User: The site on TusB from Buchnera aphidicola mixes greasy side chains, charged and polar groups, and exposed backbone. How can a nanobody cover the greasy parts while paying for the water it strips from the rest?

The target is: MLHILMRSPFEINMILLIDLLRSNDDVVVLQDSVILSVNDNIFLKKLLSIPIVLYAIKQDVYARGIQKIISYKVNVIDYVQFVYLTKKHKKQMSW

The starting nanobody is: QVQLQESGGGLVQPGGSLRLSCAASGRTSGYVITGWFRQAPGKGREFVASIDRITGSTDYTDSVKGRFTISRDNAKNTMYLQMNNLKPEDTATYYCARRNWYDSGNREEYYDHWGQGTQVTVSS

Predicted structure:
């Protein structure tokens, strides 16, 4: 399943998201959710304890000026790669 | 961590062909671009080719265009470099590398995981 996060992690039920995540799920953070990708973010550590792949959209990372503090464990992509990810998964959930 | 292992290097005559492989083990999900670099004795490491894991899009340095082809096998978690019409100037140690950040550049410092290298020698 592809999980798409757009809002601040303080506006998302992160506990529920973490409980729903399974191996082979992909997580993409857009807009305000890109702050999840910053080093030492407490939710990032919890997400990466699950065998999922985490992606952040490059445009939103740059718009917030956080490019230098993004965790090396996060895959920074643009919209072309994002479209391919939406084709990879049969089911998607927005948060 | 991810481990990268190159194979397929060797000695070949000018005009010959080789196929390099880059097999990944360990954590295999934390990358966007896989690429090949090469280093001749006494020279810096130079970009050769790259492939986007998600889209399949490829890029090549000018001196290898039309002769080298990068490809991937997602099932085997392996990337390949098919090198045709090899020339003496292609002699180098070839390294595979990965990066987790998409960017339009091919700069060496963008890559954060490197293999050990495999020697390619083209000599008559």
């Amino acid at each position: 399943m592809l999980h798409i996060l757009m809002r601040s992690p303080f506006e998302i039920n992160m506990i529920l998201l973490i409980d729903l995540l399974r191996s082979n799920d992909d997580v993409v953070v857009l807009q305000d959710s890109v702050i999840l990708s910053v080093n030492d973010n407490i939710f990032l550590k919890k997400l990466l304890s699950i065998p999922i792949v985490l992606y952040a959209i490059k445009q939103d990372v740059y718009a917030r000026g956080i490019q230098k503090i993004i965790s090396y464990k996060v895959n920074v992509i643009d919209y072309v790669q994002f479209v391919y990810l939406t084709k990879k998964h049969k089911k998607q959930m927005s948060w | 961590q991810v481990q990268l292992q190159e194979s397929g290097g060797g000695l070949v005559q000018p005009g010959g062909s080789l196929r390099l492989s880059c097999a990944a083990s360990g954590r295999t999900s934390g990358y966007v671009i896989t690429g090949w670099f090469r280093q001749a004795p006494g020279k810096g490491r130079e970009f050769v080719a790259s492939i986007d894991r998600i889209t399949g899009s490829t890029d090549y340095t000018d001196s290898v265009k039309g002769r080298f082809t990068i490809s991937r096998d997602n099932a085997k978690n392996t990337m390949y470099l098919q090198m045709n019409n090899l020339k003496p100037e292609d002699t180098a140690t070839y390294y595979c590398a990965r990066r987790n950040w998409y960017d339009s550049g091919n700069r060496e410092e963008y890559y954060d995981h490197w293999g050990q290298g495999t020697q390619v020698t083209v000599s008559s």

Expert: Its loops have to match both the shape and the polarity of that surface. The starting model sets CDR1 near target N75, CDR2 against target Y55, Q81 and Y84, and CDR3 along the strand carrying target V76. Numbering is sequential along each chain, not by an antibody scheme. Every structure and change in binding here is computed, not measured.

User: Binder D103 only grazes target K58 and Y62. By your best estimate, does D103E strengthen, weaken or preserve binding?

Expert: Strengthens it, by this estimate, so this becomes the running best. E103 forms a salt bridge with K58 and a hydrogen bond to Y62. The extra methylene probably brings the same charge within reach of both.

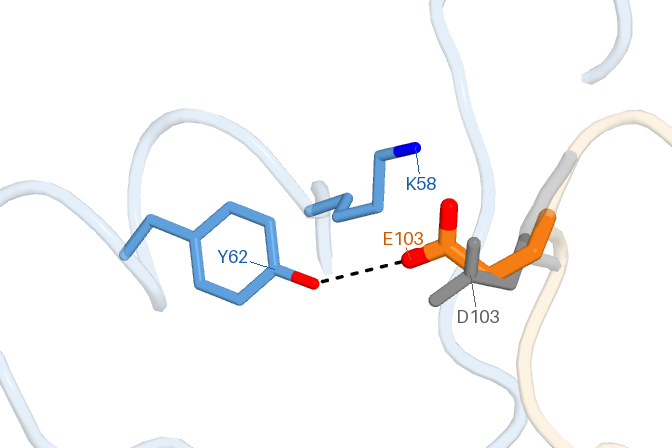
D103E beside target K58 and Y62, with the old side chain gray, the new one orange and target residues blue. Each close-up shows one of several predicted models, with close polar atoms joined by dashes; the text counts only contacts that most of the models share.

User: Binder Y31 hydrogen-bonds through its backbone to target N75. Binder N100 rests on target Y72 and bonds to the backbone of V74 and V76. What affinity change is expected for Y31F with N100I?

Expert: A large predicted decrease, with no reliable bound structure. Isoleucine cannot replace an amide's hydrogen bonds, but this pair alone cannot show which swap is responsible.

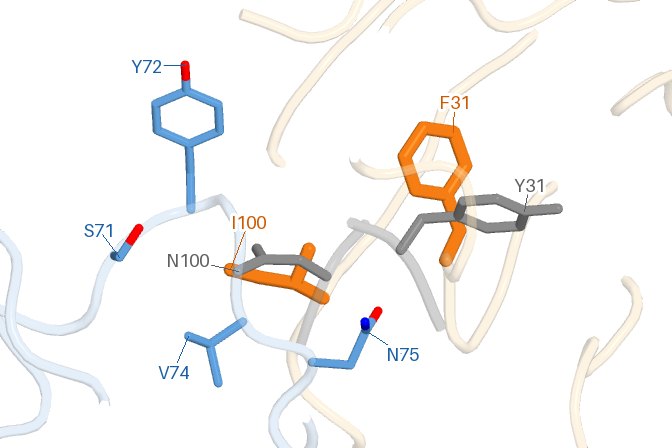
Y31F and N100I near target Y72, V74 and N75.

User: Binder R27 touches target K73 and bonds to its backbone. Binder W101 lies against target V61, Y62, Q67, I70 and V76, and hydrogen-bonds to Y62. What would you expect R27L with W101E to do to binding?

Expert: Probably weaken it greatly, and the model finds no convincing placement. Putting a charge in that largely hydrophobic pocket is a plausible cause, though R27L may contribute.

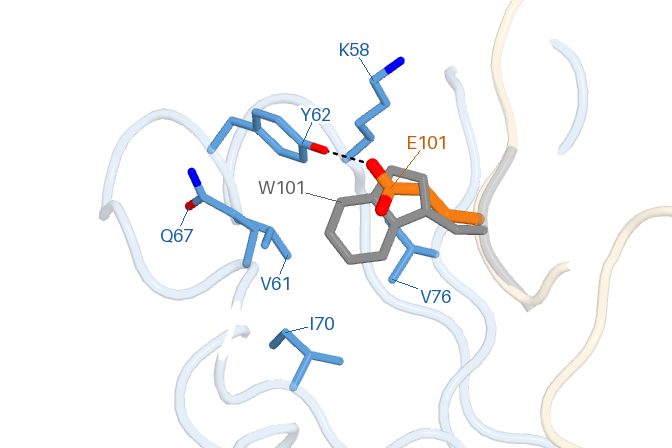
W101E among target V61, Y62, Q67, I70 and V76.

User: With tryptophan in that same pocket, is W101F alone a weaker or stronger partner?

Expert: Weaker, the prediction suggests. F101 keeps target Y62, Q67 and V76 and picks up K58, but loses V61, I70 and the hydrogen bond to Y62. Binder E103 also loses its salt bridge. The pocket seems to prefer the indole's larger surface and its NH.

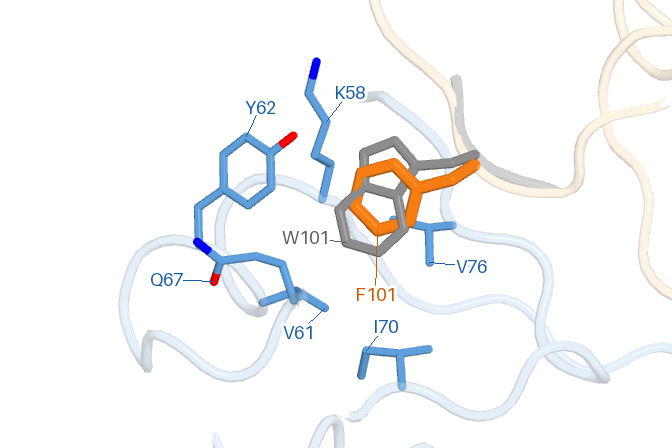
W101F among target K58, V61, Y62, Q67, I70 and V76.

User: Binder Y31 meets target N75 through a backbone hydrogen bond. Describe the change in predicted affinity from Y31H.

Expert: Predicted affinity falls sharply, and no dependable complex emerges. The contacts don't explain this, since histidine has the same backbone. The tyrosine ring may help shape the binder's loops.

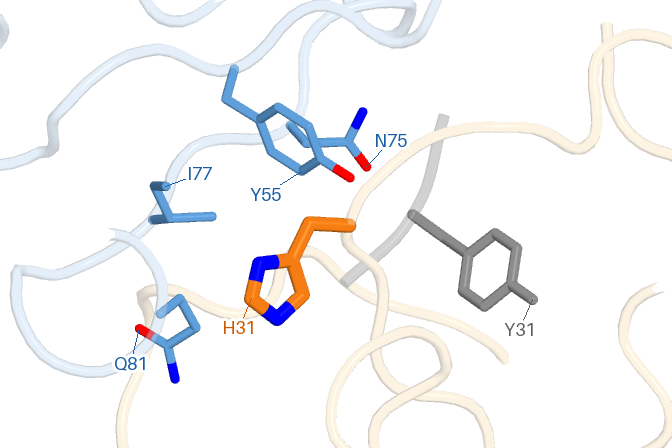
Y31H laid onto the earlier design's pose, near target Y55, N75, I77 and Q81.

User: Binder E103 pairs with target K58 and bonds to Y62. Would you estimate that E103N strengthens, weakens or preserves binding?

Expert: Weakens it, by this estimate. N103 hardly reaches either residue, and binder W101 loses its bond to Y62, although binder Y102 gains a backbone bond to K58. Asparagine is short like the original aspartate, and also uncharged, so it probably cannot span the gap.

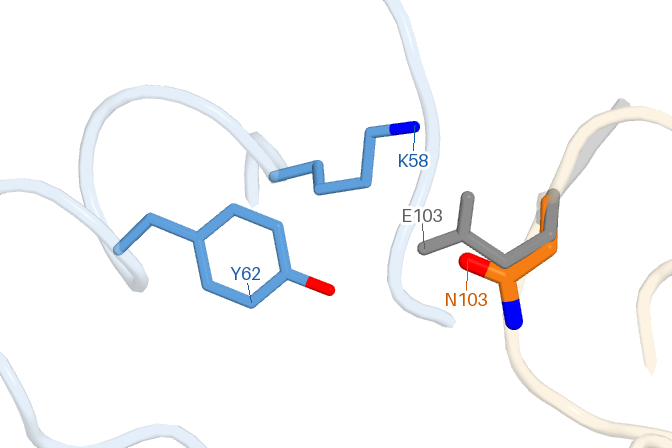
E103N beside target K58 and Y62.

User: Binder N100 sits against target Y72 and the backbone of V74 and V76. What is the expected affinity change for N100L?

Expert: A steep predicted decrease, leaving no credible binding arrangement. Leucine is close to asparagine in size, so the likely problem is chemical: it covers polar backbone without offering a hydrogen bond.

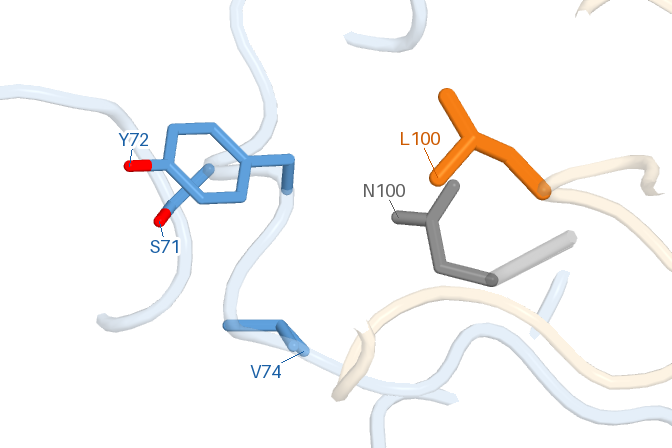
N100L near target S71, Y72 and V74.

User: Binder I54 nestles against target Y55, Q81 and L85. What, if anything, would you expect I54D to do to binding?

Expert: Probably weaken it severely, with the docking left uncertain. Aspartate gives up hydrophobic surface and presumably pays heavily to shed water beside an aromatic ring and a leucine.

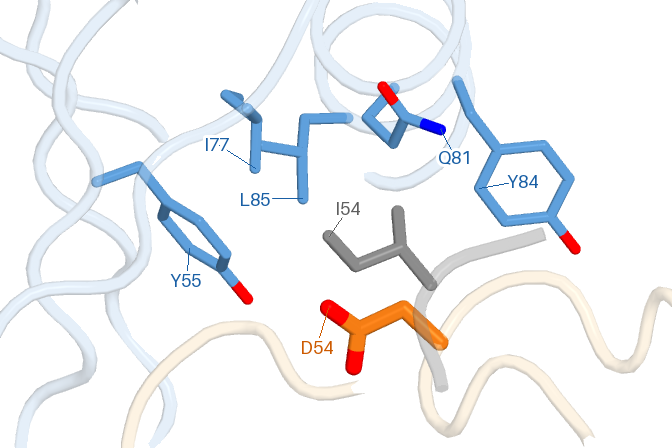
I54D laid onto the earlier design's pose, near target Y55, Q81 and L85.

User: Binder D52 hydrogen-bonds to target Q81. Is the D52S variant a weaker or stronger partner?

Expert: Weaker, as modelled. S52 only brushes Q81, probably because serine is too short to keep the bond. Binder N100 also loses its packing on target Y72, and binder W101 its bond to Y62, hinting that this contact steadies the wider interface.

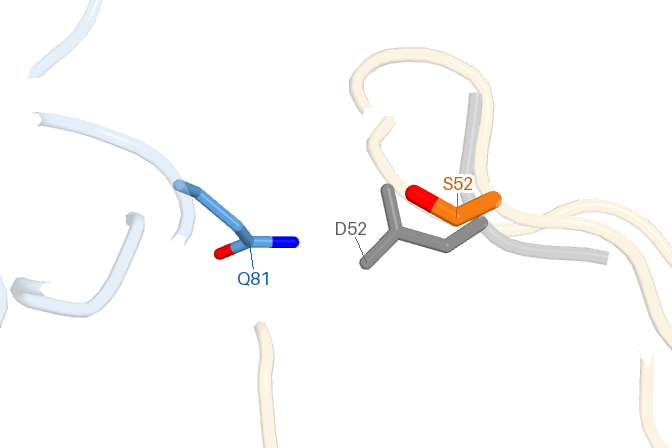
D52S beside target Q81.

User: Binder R53 hydrogen-bonds to target Y55 and N75, while binder T55 leans on target Q81 and Y84. How does predicted affinity change with R53L and T55S together?

Expert: Predicted affinity drops a long way, and the binder finds no trustworthy position. One swap removes hydrogen-bond donors and the other a methyl group that can pack. Either loss could matter.

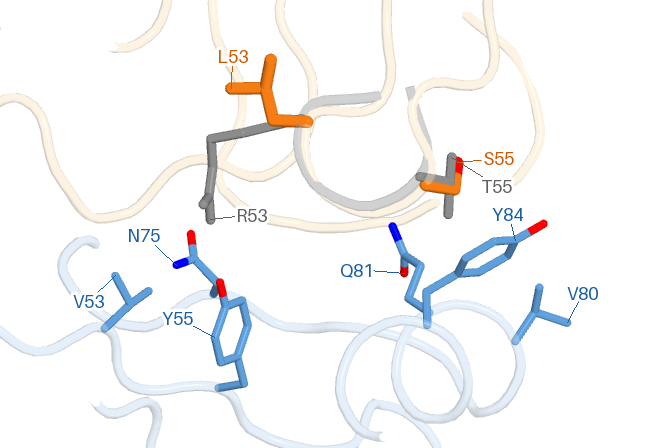
R53L and T55S near target Y55, N75, Q81 and Y84.

User: Binder G30 skims target Y72, K73 and N75. Binder Y102 pairs backbone to backbone with target V76 and rests on D78 and Q81. What is your estimate for G30T with Y102T?

Expert: Binding strengthens, by this estimate, and both swaps enter the running best. T30 still only skims the same residues. T102 keeps the backbone pairing and Q81 packing, and adds hydrogen bonds to Q81 and the V76 backbone, plus one from its own backbone to K58. Binder R53 loses its bond to N75. A small hydroxyl-bearing side chain may suit this polar strand edge, but neither swap is tested alone.

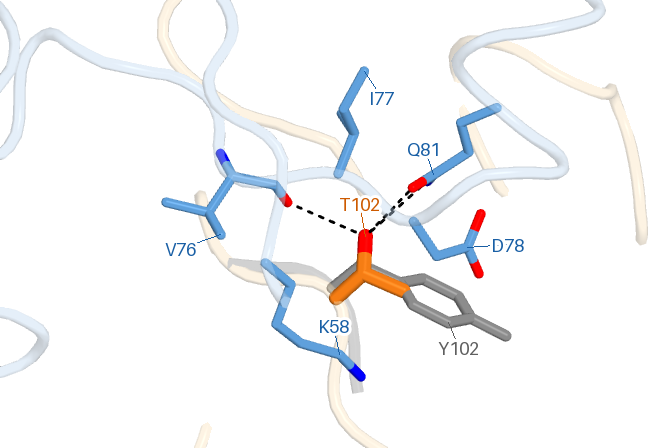
Y102T near target K58, V76, D78 and Q81.

User: Binder V32 touches target N75, and binder N100 now bonds to the backbone of target Y72, V74 and V76. What affinity change is expected for V32A with N100D?

Expert: A large predicted decrease, without a well-defined complex. Aspartate lacks the amide's donor and could repel backbone carbonyls, while alanine offers less packing. Their effects cannot be separated here.

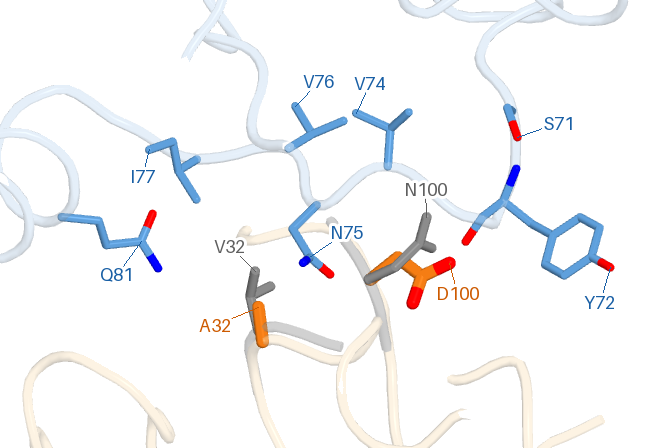
V32A and N100D laid onto the earlier design's pose, near target Y72, V74, N75 and V76.

User: Binder I54 still contacts target Y55, Q81 and L85. What would you expect from I54N?

Expert: Probably much weaker binding, and no firm placement is found. Neutral asparagine fares badly as aspartate does, which points to lost hydrophobic packing more than to charge alone.

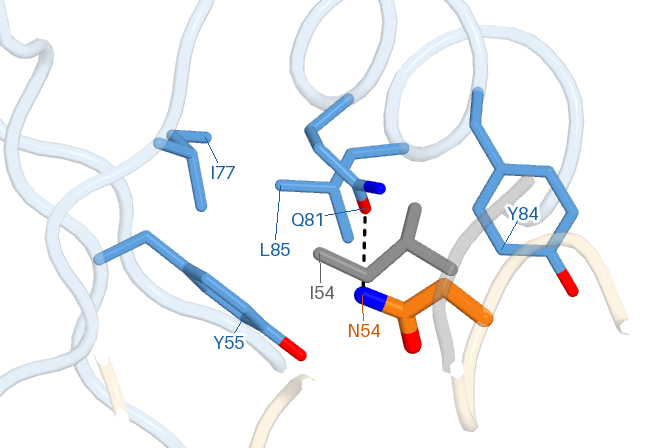
I54N near target Y55, Q81 and L85.

User: In the running best, binder R27 makes only glancing contact with target L48 and I52. Is the R27H variant a weaker or stronger partner?

Expert: Much weaker, the prediction indicates. H27 settles against target K73, but binder W101 loses target V61, and binder T102 loses its bond to Q81 and its extra bond to the V76 backbone. A change at the rim may shift the whole binder, though these contacts hardly explain so large a fall.

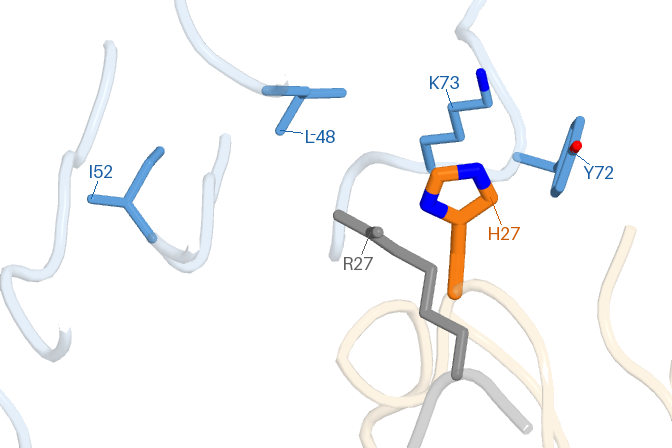
R27H near target L48, I52, Y72 and K73.

User: Binder N100 retains its bonds to the backbone of target Y72, V74 and V76. Describe the predicted affinity change from N100I alone.

Expert: Predicted affinity plunges, and the bound arrangement is unresolved. This swap is therefore damaging without Y31F. As with leucine, the likely cause is target backbone left without the amide's hydrogen bonds.

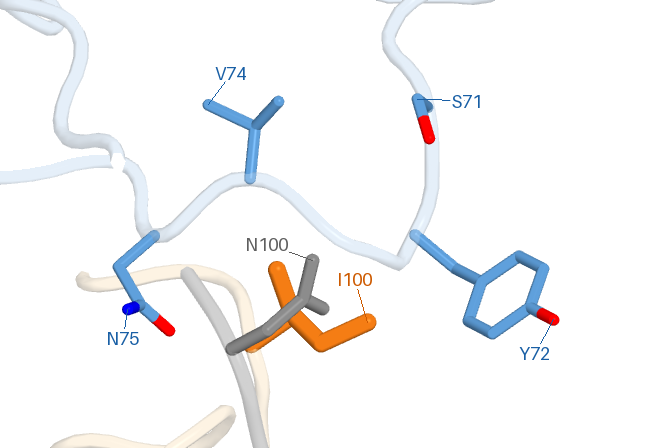
N100I laid onto the earlier design's pose, near target Y72, V74 and N75.

User: Binder V32 rests on target N75, and binder E103 at this stage shows only its hydrogen bond to target Y62. Does V32I with E103Q strengthen, weaken or preserve binding, by your estimate?

Expert: Weakens it greatly, by this estimate. I32 keeps N75 and reaches target I77, while Q103 holds no lasting contact. Glutamine has glutamate's length, so charge may matter too, but crowding by I32 cannot be excluded.

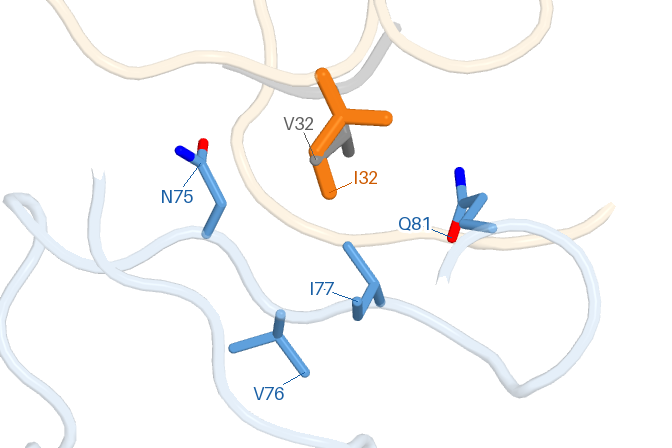
V32I near target N75, V76, I77 and Q81.

User: Binder D52 bonds to target Q81, and binder T55 sits against target Q81 and Y84. What is the expected affinity change for D52N with T55Y?

Expert: A large predicted decrease, with no persuasive fit. Tyrosine may be too bulky there, or the loop may need aspartate's charge. The pair leaves this open.

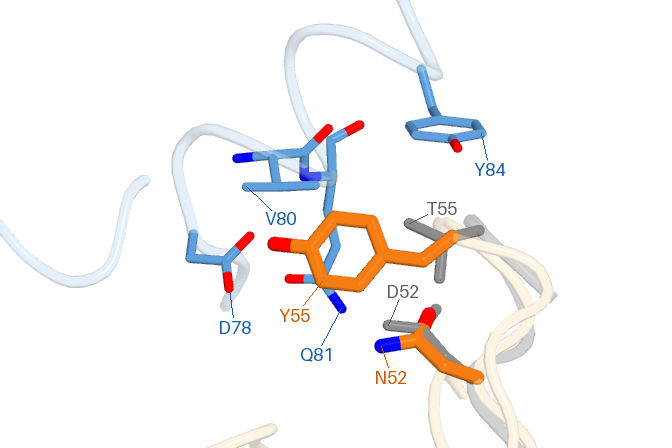
D52N and T55Y laid onto the earlier design's pose, near target D78, V80, Q81 and Y84.

User: Given binder I54's packing against target Y55, Q81 and L85, what would you expect I54P to do?

Expert: Probably weaken binding drastically, and the model cannot place the binder with assurance. Proline is nonpolar, but its short ring probably cannot cover the patch and may distort CDR2.

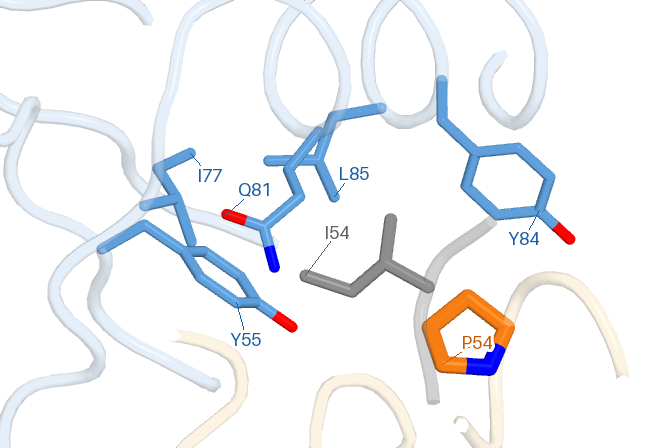
I54P near target Y55, Q81 and L85.

User: Binder D112 has no persistent contact with the target. Is the D112N variant a weaker or stronger partner?

Expert: Stronger, by this prediction, so it becomes the running best. N112 has no persistent contact either, so the interface doesn't explain the gain. Removing the charge might alter how CDR3 folds.

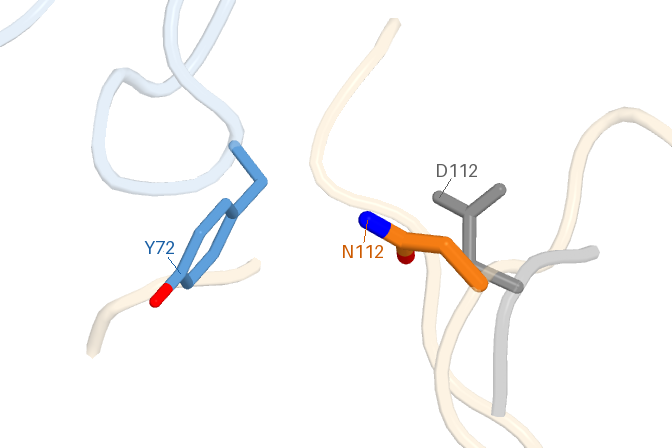
D112N with target Y72.

User: Which design is best overall?

Expert: The one carrying G30T, Y102T, D103E and D112N. It is predicted to be far better than the start, although confidence in its interface is only moderate.

Its sequence is: QVQLQESGGGLVQPGGSLRLSCAASGRTSTYVITGWFRQAPGKGREFVASIDRITGSTDYTDSVKGRFTISRDNAKNTMYLQMNNLKPEDTATYYCARRNWTESGNREEYYNHWGQGTQVTVSS

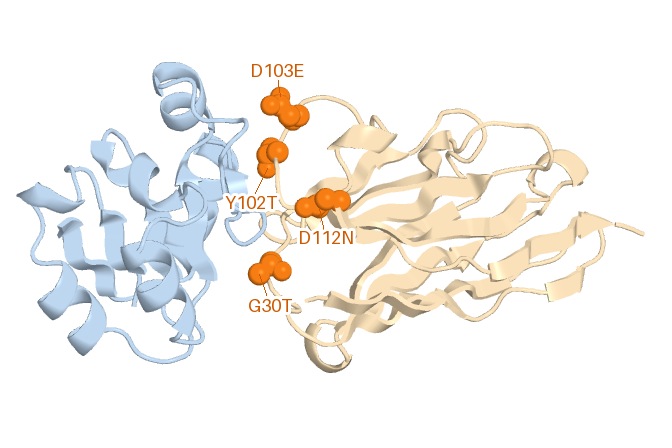
The whole final complex, with the target pale blue, the binder pale orange and side chains that differ from the start as orange spheres.

User: What does this target want from a binder?

Expert: The predictions favor a CDR3 that pairs with the backbone at target V76. Binder position 100 suits asparagine, whose amide can bond to target backbone at Y72 and V74. Position 101 suits tryptophan, filling the pocket of target V61, Y62, Q67, I70 and V76. Position 103 suits glutamate, long enough to reach target K58 and Y62. Threonine at 102 bonds to target V76 and Q81, though its benefit is seen only alongside G30T.

In CDR2, they favor hydrophobic isoleucine at binder position 54 against target Y55 and L85, and aspartate at 52 bonding to target Q81. They also favor keeping binder R27 and Y31 and using asparagine at 112, for reasons the contacts leave unclear. Binder V32, R53 and T55 change only in paired swaps, so their individual needs are unsettled.

The changes to avoid, by these predictions, are aliphatic side chains at binder position 100, a smaller ring at 101, short side chains at 103, serine at 52, histidine at 27 or 31, and polar residues or proline at 54.